# Nanobody edits at the interface with a McjB C-terminal domain protein

The target was the microcin J25-processing protein McjB C-terminal domain-containing protein from Cytobacillus firmus.

Target sequence: MLTKIKIYYLFTYYHILLKKHGIKFLFNKLSGVQKPAKEMDFSFNEIKKLCMEIEEVRAKHVLKDKALCLHRSLVGYKLLREKGIDINLCIGIAKKDFEAHAWLLYENEVINDDENYVSNFNIIFQTNTEEGLCE

Starting nanobody, numbered sequentially along the chain: QVQLVESGGGLVQAGGSLRLSCAASGITVSTASMAWYRQDPGKQRALVARILTNGNLYYDDSVKGRFTISRDNAKNTVHLQMNSLKPEDTAVYYCNARDRKSAEEYWGQGTQVTVSS

Folding the sequences together gives this model.
């Protein structure tokens, strides 16, 4: 219950941040983030359950626009990093039409999206790289 | 019950090659995310290579161009071909499977790889 309230707040929070400062501000804040020390013993199943809960809140959120894929990934990144999980946020551009998409990687597995769908995107930003950009 | 059994480890001189095999039972390798991890002395397990259910591949930068992950669906087996081995590759190598439907994760017992200079 409290987790769902926090998720809802974070969706609203990141929406406001993106509108005020744009995506470049978030790239700067996410660049150079170091690999966290693993502080909690989260199983892969528990990580997936959190991602499902985030999606449940997203689907009911008052914000109904296409930008919520980025919001979903930012919320997941924030919450999982708080628990010491070495999660990475990826942002990519579609090969065909240049539409942007965001997803999460855990040990190089896509955890909050369809791996076939995200394979259609060229990654332009990924956390836990020296520059945060995939060049 | 899911079982992952690694084989093919051993002692090899630097510059040599080894082929690790992971025989899976109770899980189908073609519908799971399969990976090899290694554990260096005194460190946590680290991802070496992953093959996703859609066939996409990932390699750690330290092994790119030298290691190849593959799966044999007919034998329900995953392989790690390790070429141009270095002493730094000395570790226990673990097979890992993640069932995408149940979100369960499974590990093998590990196989030792030792690369002498």
């Amino acid at each position: 219950m409290l987790t769902k309230i926090k998720i809802y707040y974070l969706f609203t929070y990141y929406h406001i941040l993106l509108k005020k400062h744009g995506i470049k501000f978030l790239f700067n804040k996410l660049s150079g983030v170091q690999k966290p020390a693993k502080e909690m013993d989260f199983s892969f199943n528990e990580i997936k359950k959190l991602c499902m809960e985030i999606e449940e809140v997203r689907a009911k959120h008052v914000l109904k626009d296409k930008a919520l894929c980025l919001h979903r990934s930012l919320v997941g990144y924030k919450l999982l990093r708080e628990k010491g999980i070495d999660i990475n946020l990826c942002i990519g551009i579609a090969k065909k039409d240049f539409e942007a998409h965001a997803w999460l990687l855990y040990e190089n597995e896509v955890i909050n999206d369809d791996e076939n769908y995200v394979s259609n995107f060229n990654i332009i930003f990924q956390t836990n790289t020296e520059e945060g950009l995939c060049e | 019950q899911v079982q992952l059994v690694e084989s093919g480890g051993g002692l090899v001189q630097a510059g040599g090659s080894l082929r690790l095999s992971c025989a899976a039972s109770g899980i189908t390798v073609s519908t799971a995310s399969m990976a090899w991890y290694r554990q260096d002395p005194g460190k946590q397990r680290a991802l070496v290579a992953r093959i996703l259910t859609n066939g996409n591949l990932y390699y750690d930068d330290s092994v790119k161009g030298r290691f190849t992950i593959s799966r044999d669906n007919a034998k329900n087996t995953v392989h790690l071909q390790m070429n141009s081995l270095k002493p730094e590759d000395t570790a226990v190598y673990y097979c890992n499977a993640r069932d995408r439907k149940s979100a369960e994760e499974y590990w093998g017992q590990g196989t030792q790889v030792t690369v002498s200079s």

All structures and binding outcomes here were computed, and none rests on a laboratory measurement.

## CDR2 and the arginines of CDR3

Candidate 1 carried the binder edits Asn54→His, Asn56→Ser and Arg98→Met. In CDR2, Asn54 had hydrogen-bonded to target Glu115 and Asn116, while Asn56 only grazed target Ser119. In CDR3, Arg98 had formed salt bridges with target Glu107 and Glu109 and rested against Phe44 and Tyr106.

The candidate ranked far worse than the starting design and could not be placed reliably on the target. Methionine keeps a long, flexible chain but has no charge to offer the glutamates, which may explain the loss, although the CDR2 edits could also have contributed.

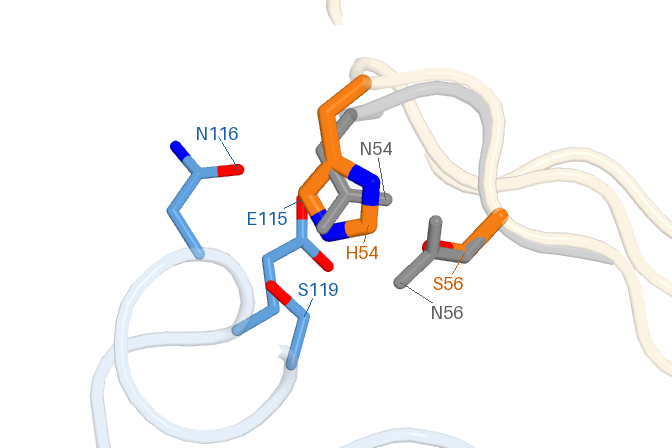
Asn54→His and Asn56→Ser laid onto the earlier pose near target Glu115, Asn116 and Ser119, with old side chains gray, new ones orange and target residues blue. The close-ups each come from a single predicted structure, whose polar contacts are dashed; the text counts only contacts that most of the models share.

Candidate 2 paired Arg98→Met with Arg100→Tyr. Like Arg98, binder Arg100 had formed a salt bridge with target Glu109. It also hydrogen-bonded to the backbone of target Val110 and lay near the positive charge of Lys48.

This pair was computed to be strongly unfavorable, and no dependable pose emerged. Removing both arginines probably left the target's glutamates short of countercharge.

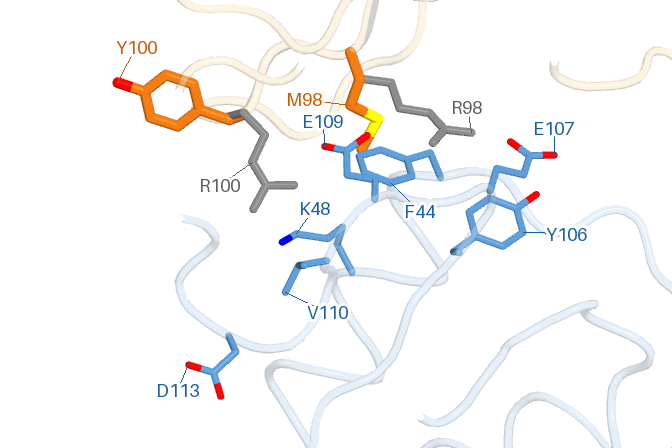
Arg100→Tyr and Arg98→Met laid onto the earlier pose near target Phe44, Lys48, Glu107 and Glu109.

Candidate 3 altered CDR2 alone, through Leu52→Asn, Asn54→His and Tyr58→Ser. Binder Leu52 had lain against target Glu109 and Tyr58 against target Asn108, with Asn54 bonded to Glu115 and Asn116.

The edits were expected to reduce affinity, and the binding geometry was uncertain. Asparagine and serine offer less nonpolar surface than the residues they replaced, so thinner packing was one possible cause, even with both CDR3 arginines intact.

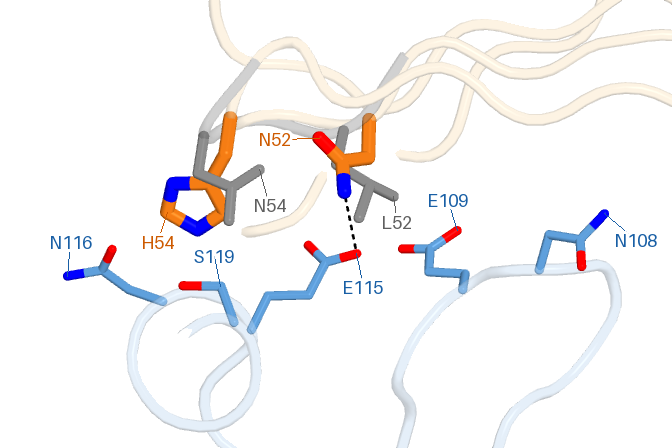
Asn54→His and Leu52→Asn near target Asn108, Glu109, Glu115 and Asn116.

Candidate 4 introduced Thr53→Ile and Lys101→Glu. Binder Thr53 had hydrogen-bonded to target Glu115 through both backbone and side chain, whereas Lys101 in CDR3 had no persistent contact.

Together the edits were predicted to be harmless but no improvement, so the starting design remained the current lead. Ile53 only brushed Glu115, and Glu101 made no lasting contact. The threonine's hydrogen bonds therefore seemed dispensable.

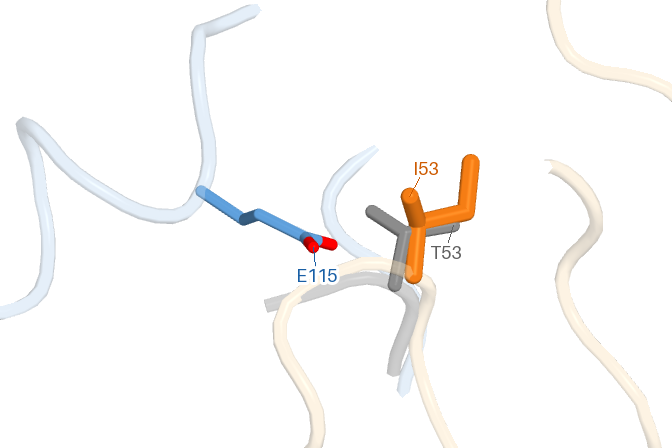
Thr53→Ile beside target Glu115.

## The Phe44–Met52 helix and neighboring loops

Candidate 5 combined Asn56→Gly, Arg100→Gln and Ala103→Phe. Binder Asn56 had been at the fringe near target Ser119, and Arg100 had paired with target Glu109 while sitting close to Lys48. Ala103, in CDR3, had touched target Phe44 and Lys48.

The candidate ranked better and became the current lead, carrying all three edits forward. Gln100 hydrogen-bonded to Glu109, Phe103 extended the helix contact to Met52, and Gly56 made no regular contact. Binder Asn54 lost its backbone bond and packing with Glu115. A neutral amide plausibly served Glu109 without repelling Lys48, and the aromatic ring may have buried more of the helix, but neither effect was isolated.

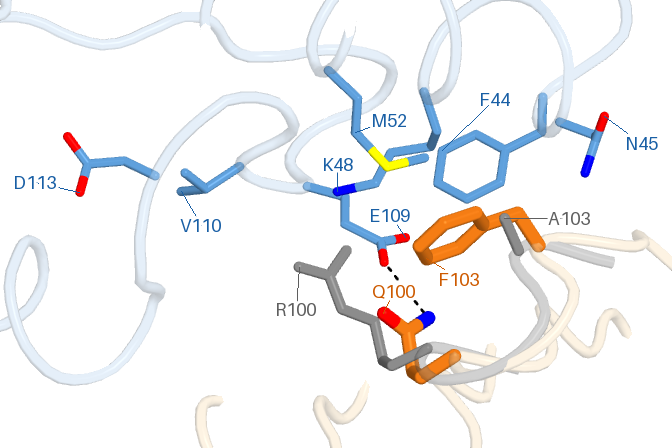
Ala103→Phe and Arg100→Gln with target Phe44, Lys48, Met52 and Glu109.

Candidate 6 made the edits Asn54→Arg, Arg98→Ile and Glu105→Met. In the current lead, binder Asn54 bonded to target Asn116, Arg98 bridged target Glu107 and Glu109, and Glu105 lay near the like-charged Glu107.

A large reduction in affinity was expected, and the prediction did not settle on a pose. Any relief of repulsion at position 105 was apparently outweighed, perhaps by the loss of the Arg98 salt bridges or by the longer side chain at 54.

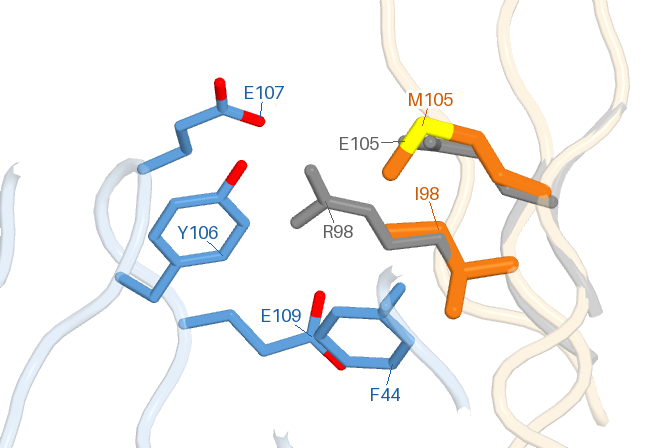
Arg98→Ile and Glu105→Met laid onto the earlier pose near target Phe44, Tyr106, Glu107 and Glu109.

Candidate 7 replaced two aromatic residues, with Tyr58→Leu and Phe103→Thr. Binder Tyr58 had covered target Asn108, and Phe103 had rested on target Phe44, Lys48 and Met52.

The result was predicted to be very harmful, with no trustworthy placement. Both replacements trade a flat ring for a smaller, branched side chain and may have weakened packing, though their separate costs were unknown.

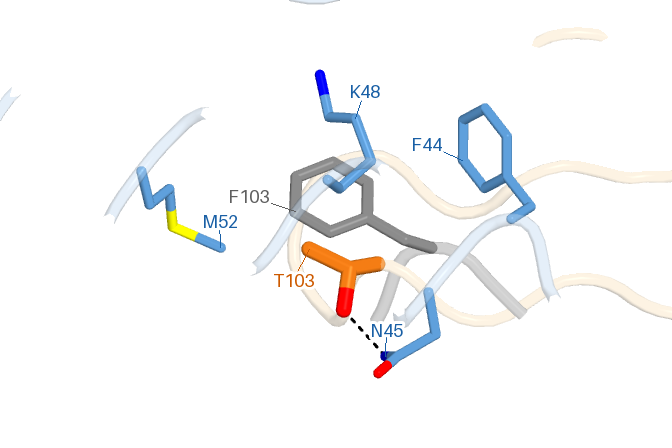
Phe103→Thr beside target Phe44, Asn45, Lys48 and Met52.

Candidate 8 comprised Ser33→Asp, Tyr58→Phe and Glu104→Pro. Binder Ser33, in CDR1, had hydrogen-bonded to target Glu109. Tyr58 lay on target Asn108, and Glu104 just reached target Asn45.

It ranked far below the current lead and gave no reliable complex. Aspartate would put a negative charge beside Glu109, and proline could constrain the CDR3 backbone. With either effect possible, the candidate said little about the tyrosine hydroxyl.

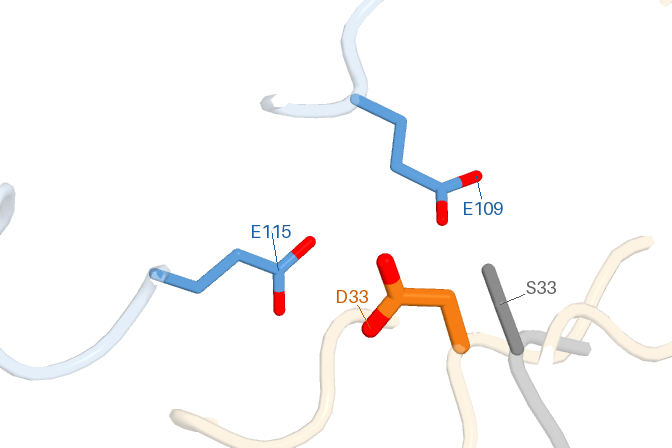
Ser33→Asp near target Glu109 and Glu115.

Candidate 9 applied Thr53→Ile and Lys101→Glu again, now with Phe103→Ala. Neither binder Thr53 nor Lys101 held a stable contact in the current lead, while Phe103 touched target Phe44, Lys48 and Met52.

The combination was computed to be favorable and took over as the current lead. Ile53 and Glu101 made no persistent contacts. Ala103 lay against Lys48 and formed a backbone hydrogen bond to target Asn45, as binder Ser102 lost its own. Binder Gln100 gained a hydrogen bond to Lys48. A small shift of CDR3 may have helped, but the contacts did not clearly explain the gain.

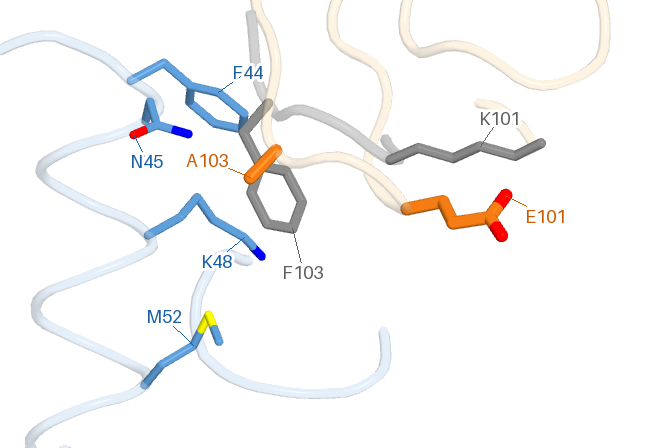
Phe103→Ala and Lys101→Glu near target Phe44, Asn45, Lys48 and Met52.

Candidate 10 joined Ala32→Val with Ala103→Phe. Binder Ala32, in CDR1, had no regular target contact, and Ala103 had touched target Lys48 and bonded to Asn45 through its backbone.

These edits were expected to enhance affinity, and both entered the current lead. Phe103 kept the backbone bond and spread over target Asn45, Lys48, Lys49 and Met52, while binder Asn54 recovered its backbone bond and packing with Glu115. The ring probably suited the methionine and the hydrocarbon stems of the lysines. However, Val32 may have acted indirectly despite making no lasting contact, and candidate 9 had improved while losing the ring, so phenylalanine could not take sole credit.

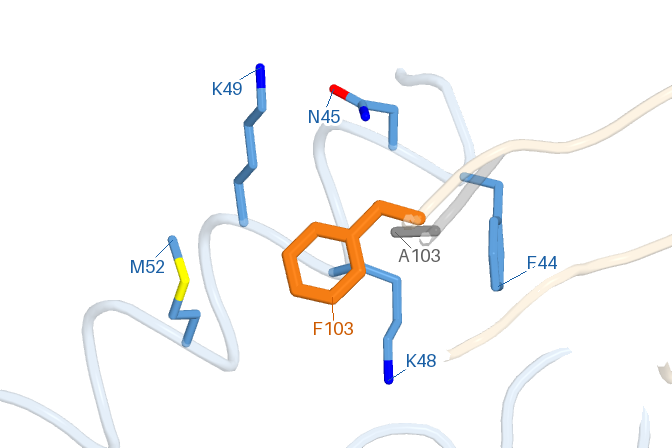
Ala103→Phe with target Phe44, Asn45, Lys48, Lys49 and Met52.

Candidate 11 changed CDR3 through Arg98→Leu, Asp99→Gly and Phe103→Trp. Binder Arg98 had paired with target Glu107 and Glu109, Asp99 had skimmed target Phe44, and Phe103 had covered the helix from Asn45 to Met52.

The set was computed to be highly unfavorable. Leu98 still touched Phe44 and Glu109 but formed no salt bridges, and Gly99 had no steady partner. Trp103 contacted target Phe44, Lys48 and Ile111, leaving Lys49 and Met52. In the binder, Gln100 lost its bonds to Lys48 and Glu109, framework Tyr37 stopped packing against Glu107, and Ser102 regained its bond to Asn45. Nonpolar contact at 98 seemed a poor substitute for charge, although the larger ring or the flexible glycine may also have disturbed the loop.

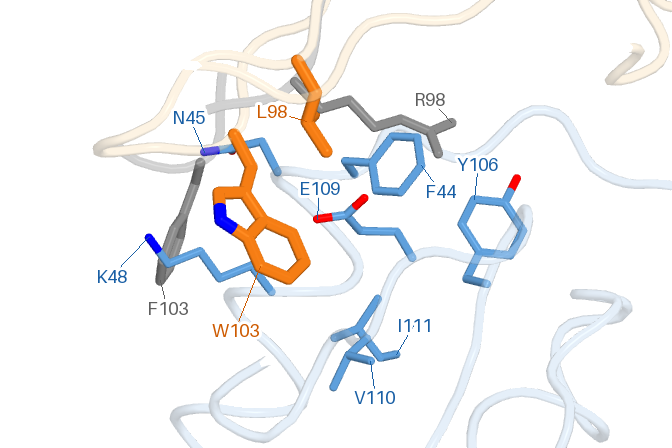
Phe103→Trp and Arg98→Leu with target Phe44, Lys48, Tyr106, Glu109 and Ile111.

## Target Asn108 and its surroundings

Candidate 12 contained Tyr58→Ser, Phe103→Trp and Glu104→Pro. Binder Tyr58 had rested on target Asn108 and Phe103 on the target helix, with Glu104 lightly touching target Phe44 and Asn45.

It ranked much worse than the current lead, and its pose was unresolved. Serine would leave Asn108 less covered, while tryptophan next to proline might fit the helix poorly. Each edit had already appeared in a lower-ranked combination, but never alone.

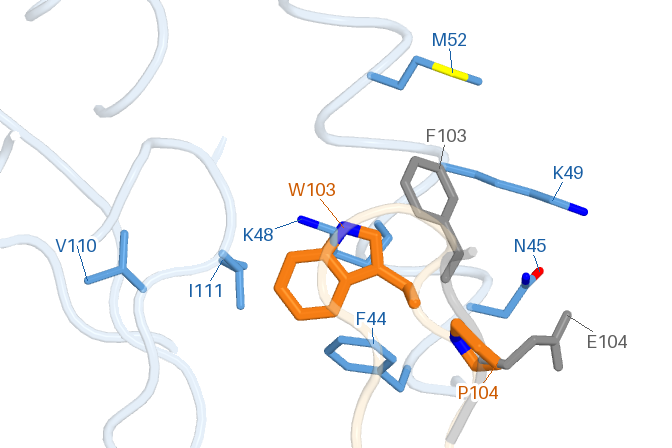
Phe103→Trp and Glu104→Pro laid onto the earlier pose near target Phe44, Asn45, Lys48, Lys49 and Met52.

Candidate 13 coupled Tyr58→Glu with Glu104→Phe, at the binder's contact with target Asn108 and its marginal contact with Phe44 and Asn45, respectively.

The pair was predicted to be severely harmful, with no credible docked arrangement. Glutamate at 58 would remove the ring and add negative charge near an already acidic target loop, a plausible cause, although Phe104 could not be excluded.

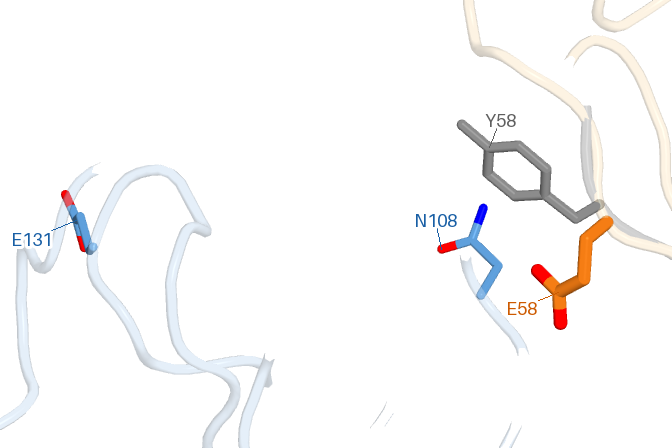
Tyr58→Glu near target Asn108 and Glu131.

Candidate 14 made the edits Asn54→Gln and Tyr58→Val. Binder Asn54 had hydrogen-bonded to target Glu115 and Asn116, and Tyr58 had lain against target Asn108.

Predicted affinity fell sharply. Gln54 touched Asn116 without the earlier hydrogen bonds, and Val58 still reached Asn108. In the binder framework, Gln44 lost its packing against target Glu39 and Leu47 against target Glu107. The longer amide may have been out of position for bonding, and the smaller valine may have let the nanobody shift.

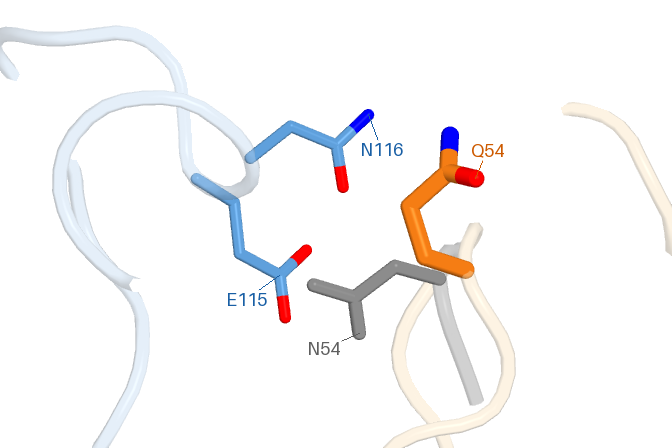
Asn54→Gln with target Glu115 and Asn116.

Candidate 15 brought together Arg50→Tyr, Phe103→His and Glu105→His. Binder Arg50, in CDR2, had formed a salt bridge with target Glu109 and bonded to the backbone of Glu107. Phe103 had covered the target helix, and Glu105 had touched target Phe44 while lying near Glu107.

The candidate ranked far worse and yielded no convincing pose. Tyrosine cannot replace the charge of Arg50, and histidine is smaller and more polar than phenylalanine, so both the acidic loop and the helix may have lost suitable partners.

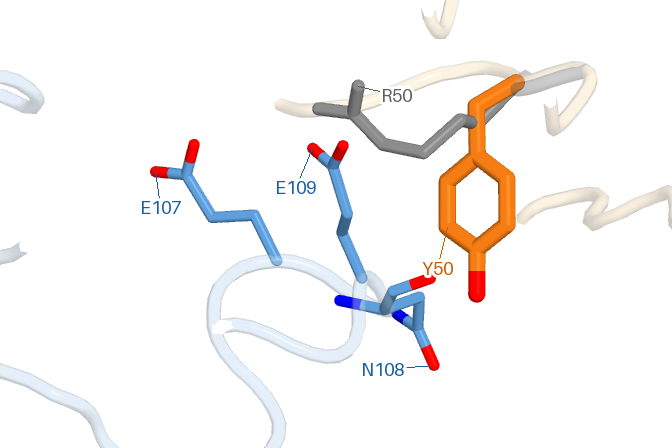
Arg50→Tyr laid onto the earlier pose near target Glu107, Asn108 and Glu109.

## The interface as a whole

Candidate 10 was the best design overall and ranked far better than the start, with a moderately confident predicted interface. It carried Ala32→Val, Thr53→Ile, Asn56→Gly, Arg100→Gln, Lys101→Glu and Ala103→Phe.

Best design: QVQLVESGGGLVQAGGSLRLSCAASGITVSTVSMAWYRQDPGKQRALVARILINGGLYYDDSVKGRFTISRDNAKNTVHLQMNSLKPEDTAVYYCNARDQESFEEYWGQGTQVTVSS

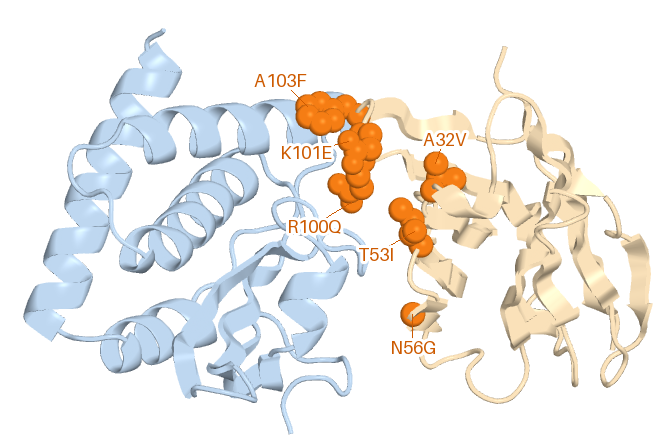
The whole final complex, with the target pale blue, the binder pale orange and side chains that differ from the start shown as orange spheres.

The predictions favored a binder that met target Glu107 and Glu109 with positive charge from Arg50 and Arg98, supported by hydrogen bonds from Ser33 and Tyr37. Between target Glu109 and Lys48, they favored a neutral hydrogen-bonding residue, Gln100. Binder Tyr58 against target Asn108, and the short amide of Asn54 at target Glu115 and Asn116, appeared worth keeping. Phenylalanine at binder position 103 gave broad coverage of the target helix, although alanine was also compatible with a gain, and positions 53 and 101 tolerated change.

Every candidate that replaced Arg50, Asn54, Tyr58 or Arg98 ranked worse, though always with other edits present. With the same caveat, the predictions argued against acidic residues at binder positions 33 and 58, tryptophan, histidine or threonine at 103, and proline at 104.